# A nanobody against an XRE family transcriptional regulator

Target, an XRE family regulator from Bacillota (possibly one domain of it): MKGTLETIRIAKGYSQSEMARKLEIPTSTYYVYETGKRKVPMDIAEKVSKILGEDINDIFLPATFTVSKTKTNHTA

Starting nanobody: QVQLVESGGGLVQPGRSLRLSCAASGYLSSNDVMAWYRQAPGKQRELVASILSNGFSYYADSVKGRFTISRDNGKNTVYLQMNSLKPEDTAVYYCNVNRNDYWGQGTQVTVSS

Here is the predicted structure of the unmutated complex.
């Protein structure tokens, strides 16, 4: 795991509002996803992975975020 | 509240190197993300490089292979080693912690013949 959703977002230079805009959701909804207060739907998790350019499993640890765990980590 | 002081900028010829430093006073946690941004005249501020507390780092495509970010957690300091400098690297360089809204004065880097 490279980091949390929050640390990876910050390291990639995105604000919470920028992430929310790219995901087409309210910033408040993004906030509750990022802090783990609400389960992240798989379609949102996939979009986050594409926006950040990171594997879902590098962003979403099972203990921190509740998502459907179907991702296989393919190392290049 | 974290205060940031950038240093190490200057005027250099293309192909030369500079090392930027940023000392952070105040609190730094194990979750802090330290980063370098730059802003050229008339352009938006852009991320150059970032480093997580565990040492994992990210780079803008334009600087990959030429710039190296590092941190010394014992001194609350982040560095940017800038090799093979090009005129397009000319900018004011700012450091930042956790994409905070506070931005210091920055340090000017000018790459010119």
């Amino acid at each position: 795991m490279k980091g949390t959703l929050e640390t990876i977002r910050i390291a990639k230079g995105y604000s919470q509002s920028e992430m929310a805009r790219k995901l087409e959701i309210p910033t408040s909804t993004y906030y509750v996803y990022e802090t783990g207060k609400r389960k992240v739907p798989m379609d949102i998790a996939e979009k986050v992975s594409k926006i950040l350019g990171e594997d879902i499993n590098d962003i979403f640890l099972p203990a921190t975020f509740t998502v459907s765990k179907t991702k296989t980590n393919h190392t290049a | 509240q974290v205060q940031l002081v950038e240093s190490g900028g200057g005027l250099v010829q293309p192909g030369r190197s500079l090392r930027l430093s940023c000392a952070a006073s105040g609190y730094l946690s194990s979750n802090d993300v330290m980063a370098w941004y730059r802003q050229a005249p008339g352009k938006q501020r852009e991320l150059v490089a970032s480093i997580l507390s565990n040492g994992f780092s990210y780079y803008a495509d334009s600087v990959k292979g030429r710039f190296t970010i590092s941190r010394d957690n014992g001194k609350n300091t982040v560095y940017l080693q800038m090799n093979s400098l090009k005129p397009e690297d000319t900018a004011v360089y700012y450091c930042n912690v956790n994409r905070n809204d506070y931005w210091g004065q920055g340090t000017q880097v000018t790459v010119s013949s």

The site is a target helix bearing Thr7, Ile10, Ala11 and Lys12, with Lys2, Gly13 and Glu54 in nearby loops. The nanobody meets it mainly through CDR2, joined by Val33 in CDR1, framework Leu47 and Arg99 in CDR3. Numbering is sequential along each chain and follows no antibody scheme.

All structures and binding effects here come from evaluating computer models, with nothing measured. Each variant is compared with the parent sequence, the best design up to that point.

## The contact with target Lys2 and the CDR3 edge

Where asparagine 54 to serine and phenylalanine 56 to tyrosine are made together, predicted affinity falls. In the parent, binder Asn54 hydrogen-bonds to the backbone of target Lys2, and binder Phe56 rests against the same lysine. Serine may be too short to keep that bond, but the variant has no reliable pose in which to check. The parent is kept.

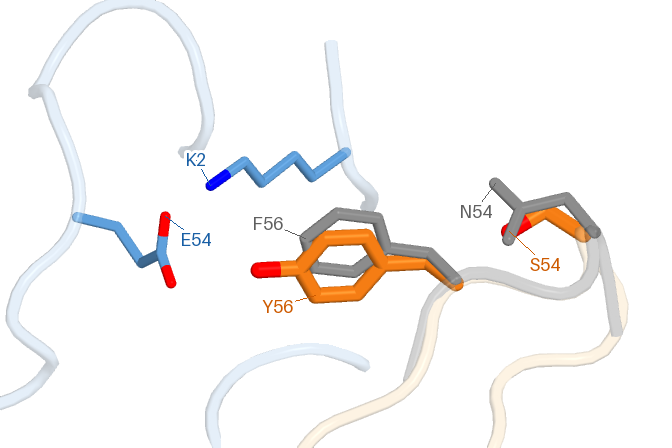
Asparagine 54 to serine and phenylalanine 56 to tyrosine on the parent pose, with old side chains gray, new ones orange, and target Lys2 and Glu54 blue. The close-ups each come from a single predicted structure, whose polar contacts are dashed; the description keeps to bonds found in a majority of the models.

All told, the variant with phenylalanine 56 to tyrosine and arginine 99 to glycine is predicted to bind more strongly. Binder Tyr56 keeps a ring against target Lys2. The parent's Arg99 hydrogen-bonds to the target's Gly13 backbone, contacts Ser15 and forms a salt bridge with Glu18, whereas glycine only grazes target Ile10. These lost contacts do not explain the gain. Both mutations enter the parent sequence.

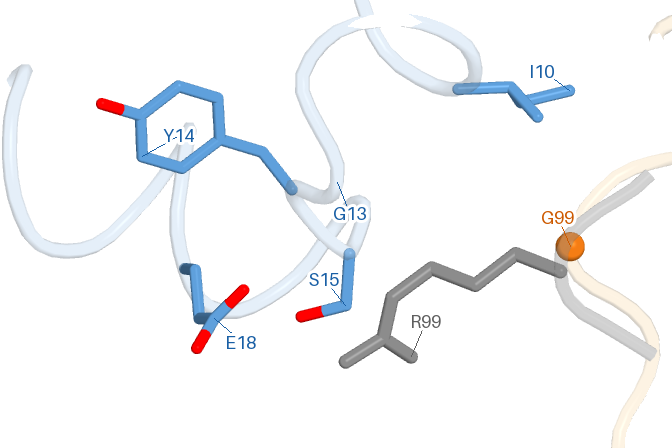
Arginine 99 to glycine, with target Ile10, Gly13, Ser15 and Glu18.

## Along the target helix

One would expect tyrosine 56 to glutamate with tyrosine 58 to glutamine to bind far more weakly than the parent. The binder's rings lie against target Lys2 and Lys12, respectively, and the variant cannot be placed with confidence. Lysine has a long hydrocarbon stem beneath its charge, which a ring may cover better than a flexible polar side chain does.

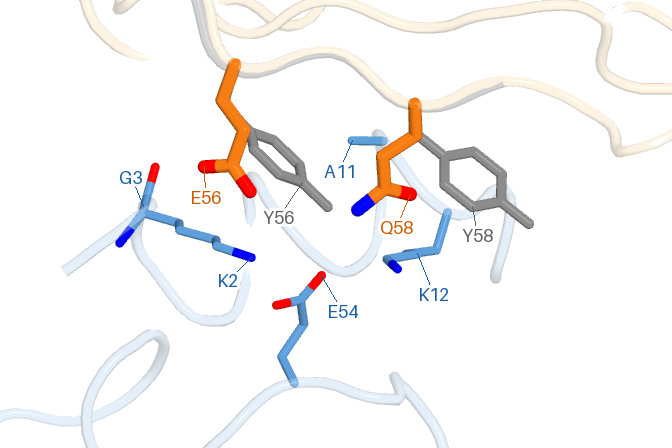
Tyrosine 56 to glutamate and tyrosine 58 to glutamine on the parent pose, near target Lys2, Lys12 and Glu54.

Serine 50 to lysine with asparagine 98 to tyrosine is expected to weaken binding greatly. Binder Ser50 sits against target Ala11 and hydrogen-bonds to its backbone, while binder Asn98 just brushes target Ile10. No dependable pose emerges. Both replacements are much larger, so crowding against the helix is plausible.

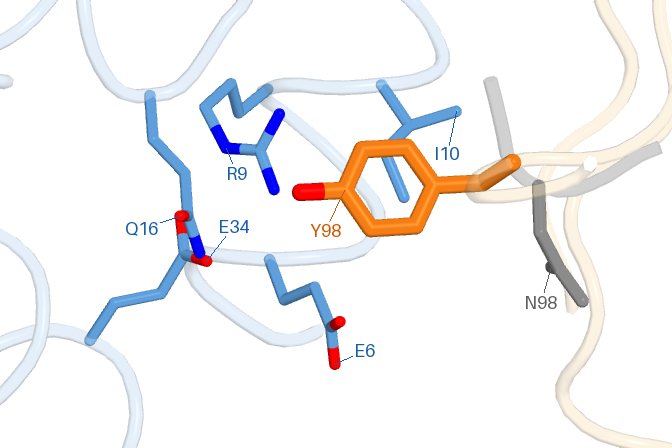
Asparagine 98 to tyrosine on the parent pose, near target Glu6, Arg9 and Ile10.

Changing tyrosine 58 to phenylalanine and asparagine 98 to glutamine helps predicted binding greatly. The parent's Tyr58 contacts target Lys12, while Phe58 meets target Lys2 and Ala11 as well. Binder Gln98, a methylene longer than asparagine, now rests properly on target Ile10. Losing the hydroxyl may let the ring settle between the lysine stems, though either mutation could supply the gain. Both are carried into the parent sequence.

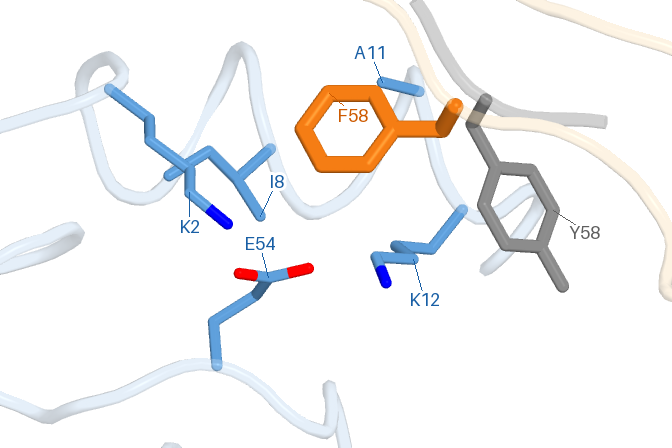
Tyrosine 58 to phenylalanine, with target Lys2, Ala11, Lys12 and Glu54.

## CDR2 against target Thr7 and the lysines

Where leucine 52 to proline and phenylalanine 58 to asparagine are combined, computed affinity drops sharply. In the parent, Leu52 covers target Thr7, and Phe58 spans target Lys2, Ala11 and Lys12. The variant's placement is uncertain. Proline could distort CDR2, and asparagine offers little of the ring's nonpolar surface.

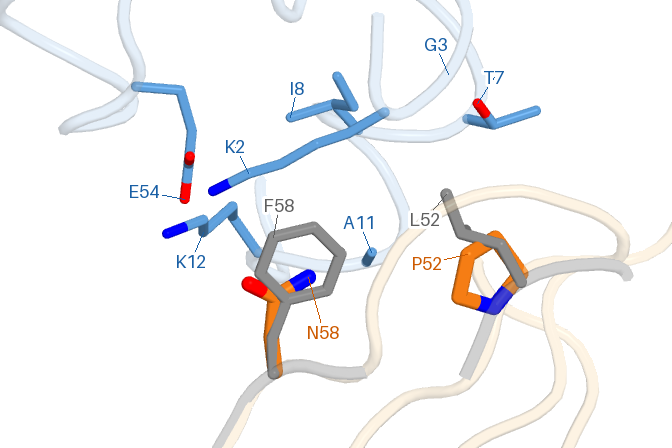
Leucine 52 to proline and phenylalanine 58 to asparagine on the parent pose, near target Thr7, Ala11 and Lys12.

Overall, the variant with tyrosine 56 to phenylalanine and phenylalanine 58 to glutamate is modelled as binding far more weakly. It keeps a ring at the position facing target Lys2 but puts a charge where binder Phe58 meets target Ala11 and both lysines. With no trustworthy pose, one can only infer that burying a carboxylate may cost more than the lysines repay.

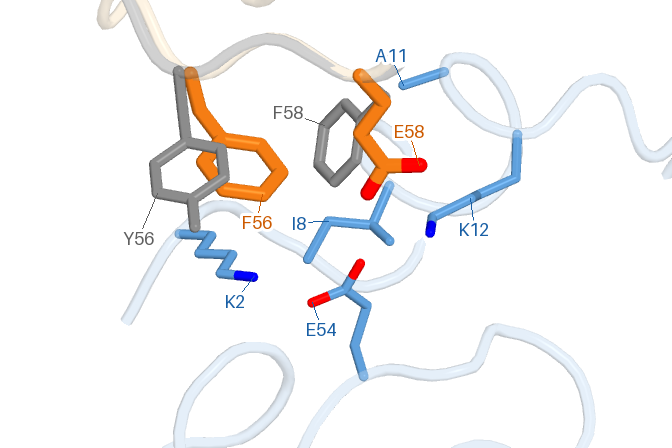
Tyrosine 56 to phenylalanine and phenylalanine 58 to glutamate on the parent pose, near target Lys2, Lys12 and Glu54.

Relative to the parent, one would expect much weaker binding from leucine 52 to threonine with glycine 99 to serine. Threonine shortens the side chain covering target Thr7, and serine restricts the binder backbone where glycine skims target Ile10. Either could matter, and the model settles on no clear arrangement.

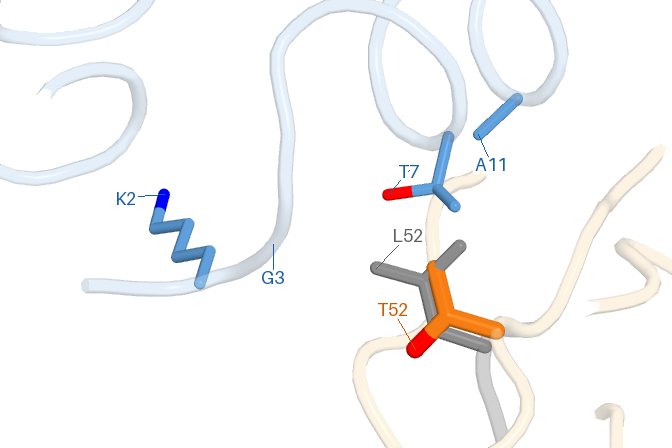
Leucine 52 to threonine on the parent pose, near target Thr7 and Ala11.

Tyrosine 56 to lysine with phenylalanine 58 to tyrosine is expected to weaken binding substantially. Binder Lys56 exchanges packing against target Lys2 for a salt bridge with target Glu54. Binder Tyr58 hydrogen-bonds to that glutamate and keeps contact with target Ala11 and Lys12, but not Lys2. Binder Asn54 also loses its bond to the Lys2 backbone. The new polar contacts apparently cannot make up for releasing that lysine.

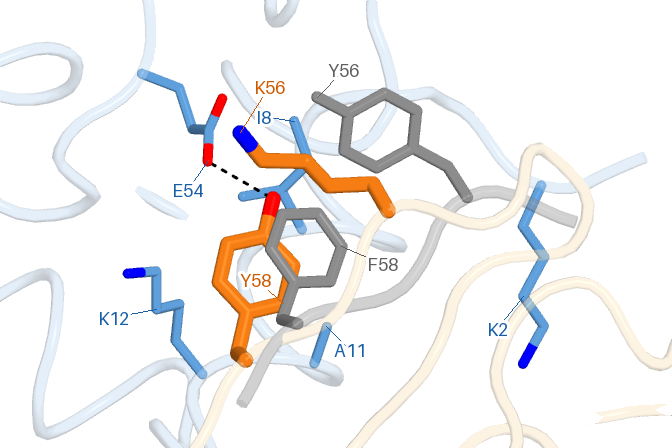
Tyrosine 56 to lysine and phenylalanine 58 to tyrosine, with target Lys2, Lys12 and Glu54.

## Around target Ala11

Changing serine 50 to leucine and phenylalanine 58 to valine hurts predicted binding badly. Both parent residues touch target Ala11. Leucine cannot make serine's hydrogen bond to that backbone, and valine probably lacks the reach to span the target lysines, although the variant's own contacts are unresolved.

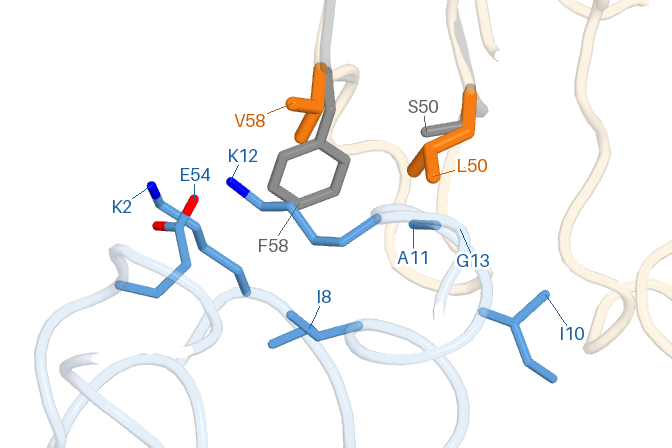
Serine 50 to leucine and phenylalanine 58 to valine on the parent pose, near target Lys2, Ala11 and Lys12.

Where valine 33 to isoleucine accompanies serine 50 to threonine, modelled affinity falls steeply. Binder Val33 fits against target Thr7, Ile10 and Ala11, and binder Ser50 bonds to that alanine. Each mutation adds just one carbon, yet no convincing pose results. This suggests little spare room at one or both positions.

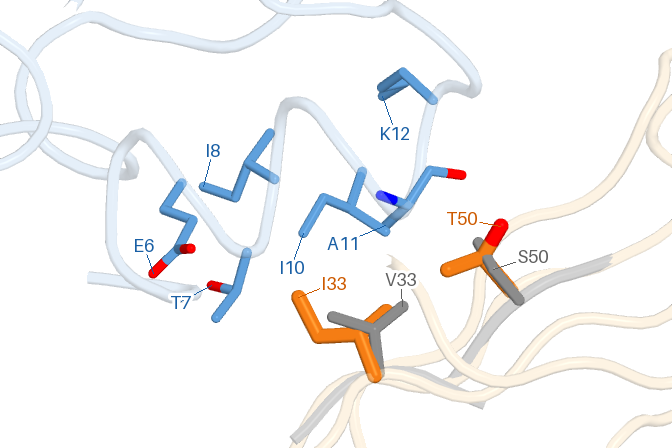
Valine 33 to isoleucine and serine 50 to threonine on the parent pose, near target Thr7, Ile10 and Ala11.

## CDR2 and the target's amino terminus

Taken together, tyrosine 56 to leucine and phenylalanine 58 to asparagine give far weaker predicted binding. The binder loses both rings that flank target Lys2, and its position becomes uncertain. Keeping a hydrophobic residue at 56 appears insufficient, at least with a small polar one at 58.

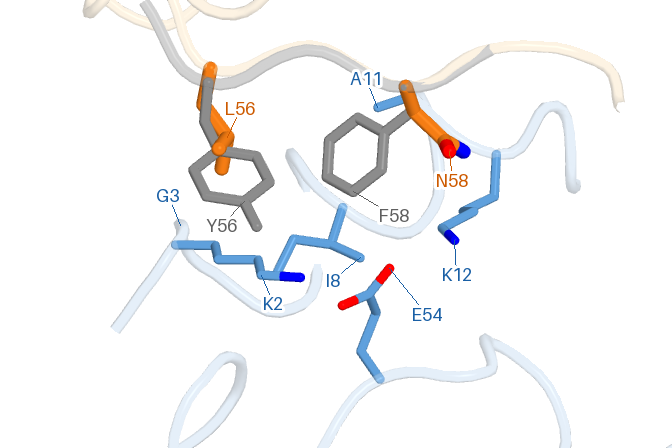
Tyrosine 56 to leucine and phenylalanine 58 to asparagine on the parent pose, near target Lys2, Ala11 and Lys12.

One would expect leucine 52 to glutamine with asparagine 54 to leucine to bind much less tightly than the parent. An amide replaces the nonpolar contact with target Thr7, while a hydrocarbon replaces the amide bonded to the target's Lys2 backbone. Both look chemically mismatched, though there is no reliable pose to confirm it.

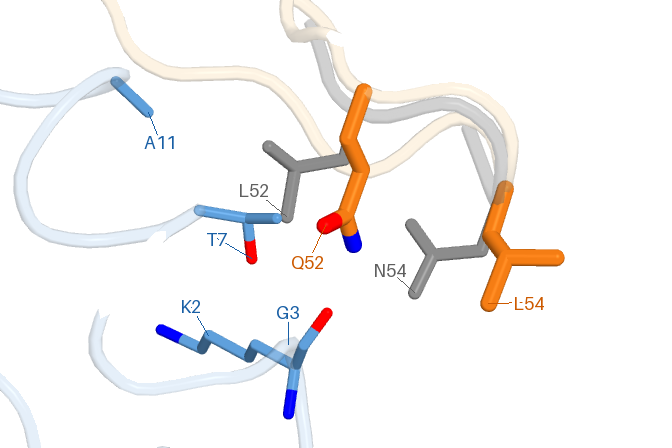
Leucine 52 to glutamine and asparagine 54 to leucine on the parent pose, near target Lys2, Gly3 and Thr7.

Tyrosine 56 to phenylalanine with phenylalanine 58 to leucine is expected to weaken binding severely. The side chains that face target Lys2, Ala11 and Lys12 in the parent stay hydrophobic, yet the variant finds no clear placement. The flat ring at 58, the hydroxyl at 56, or both may matter.

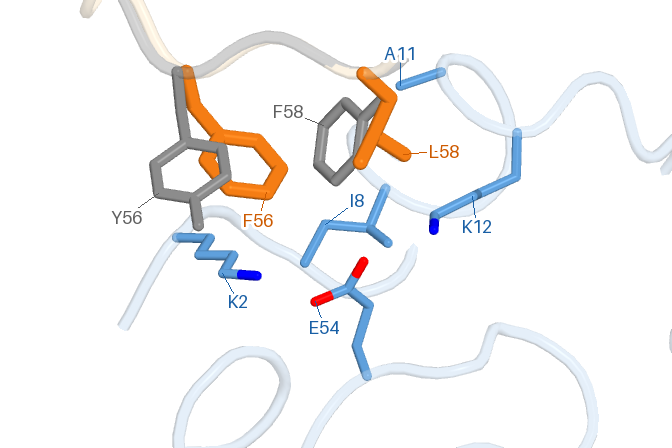
Tyrosine 56 to phenylalanine and phenylalanine 58 to leucine on the parent pose, near target Lys2, Ala11 and Lys12.

## Across the CDRs, from target Ile10 to Lys2

Changing serine 57 to threonine and glutamine 98 to asparagine hurts computed binding greatly. Binder position 57 has no persistent target contact in either form. The nanobody shifts, and its residue 98 moves from target Ile10 to Lys2. Binder Ser29 and Asn31 gain hydrogen bonds to that lysine, and Asn31 meets target Met1, but binder Asn54 and Tyr56 lose their Lys2 contacts. Glutamine's reach may help hold the parent orientation, although an indirect effect of threonine is also possible.

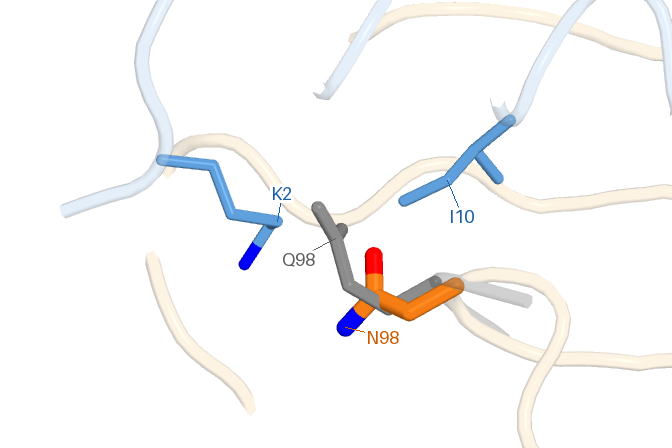
Glutamine 98 to asparagine, with the parent laid onto the variant's pose beside target Lys2 and Ile10.

Where leucine 52 to isoleucine joins tyrosine 56 to aspartate, predicted affinity is far lower. Binder Ile52 keeps target Thr7 and adds Ala11, and binder Asp32 gains a hydrogen bond to that threonine. However, binder Asp56 makes no lasting contact, and Asn54 loses its bond to the target backbone. Again, gains elsewhere seem not to offset a looser hold on target Lys2.

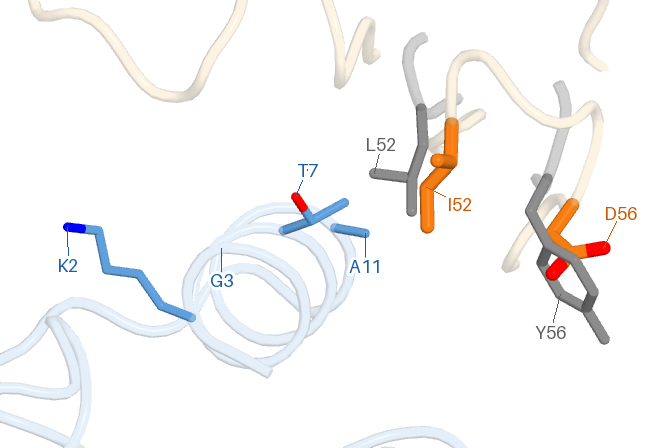
Leucine 52 to isoleucine and tyrosine 56 to aspartate, with target Lys2, Thr7 and Ala11.

All told, the variant with valine 33 to glycine and phenylalanine 58 to valine is predicted to bind far more weakly. Glycine removes the side chain lying on target Thr7, Ile10 and Ala11, while valine shrinks the one spanning the target lysines. Lost packing is a likely cause, but the pose is too uncertain to show it.

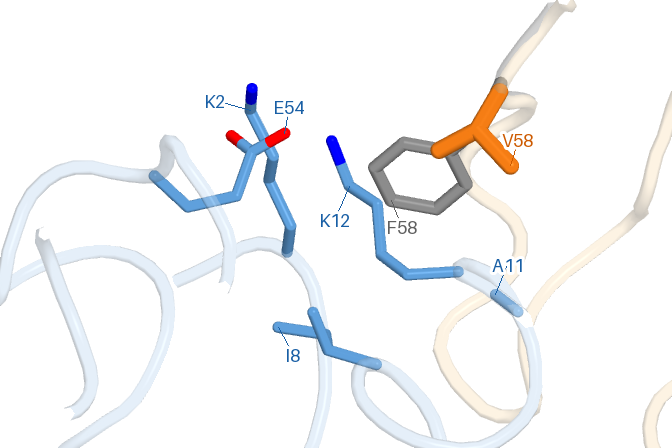
Phenylalanine 58 to valine on the parent pose, near target Lys2, Ala11 and Lys12.

## The whole interface

The best design carries phenylalanine 56 to tyrosine, tyrosine 58 to phenylalanine, asparagine 98 to glutamine and arginine 99 to glycine. It is predicted to bind far better than the start, with moderate confidence in the modelled interface.

Final nanobody: QVQLVESGGGLVQPGRSLRLSCAASGYLSSNDVMAWYRQAPGKQRELVASILSNGYSFYADSVKGRFTISRDNGKNTVYLQMNSLKPEDTAVYYCNVQGNDYWGQGTQVTVSS

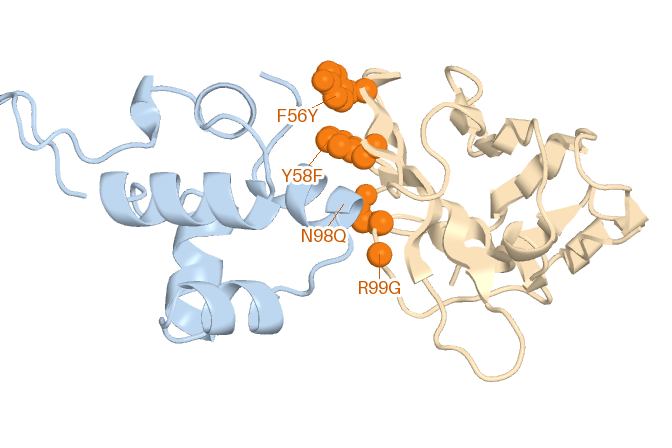
The final complex, with the target pale blue, the binder pale orange and side chains that differ from the start as orange spheres.

The predictions favor a binder that fits the target helix closely while holding target Lys2. On the binder, that means aromatic Tyr56 against this lysine, Phe58 across target Lys2, Ala11 and Lys12, and compact polar Ser50 and Asn54 bonding to the target backbone. The binder's aliphatic Val33, Leu47 and Leu52 cover the helix, and its Gln98 reaches target Ile10 with glycine beside it at 99. Because mutations come in pairs, these individual preferences are inferences, and Leu47 is untested.

The predictions disfavor replacing the rings at binder positions 56 and 58 with charged, polar or aliphatic side chains, enlarging Ser50, resizing Val33, or putting proline or a polar residue at 52. They also weigh against gaining salt bridges or hydrogen bonds at the expense of the contacts with target Lys2.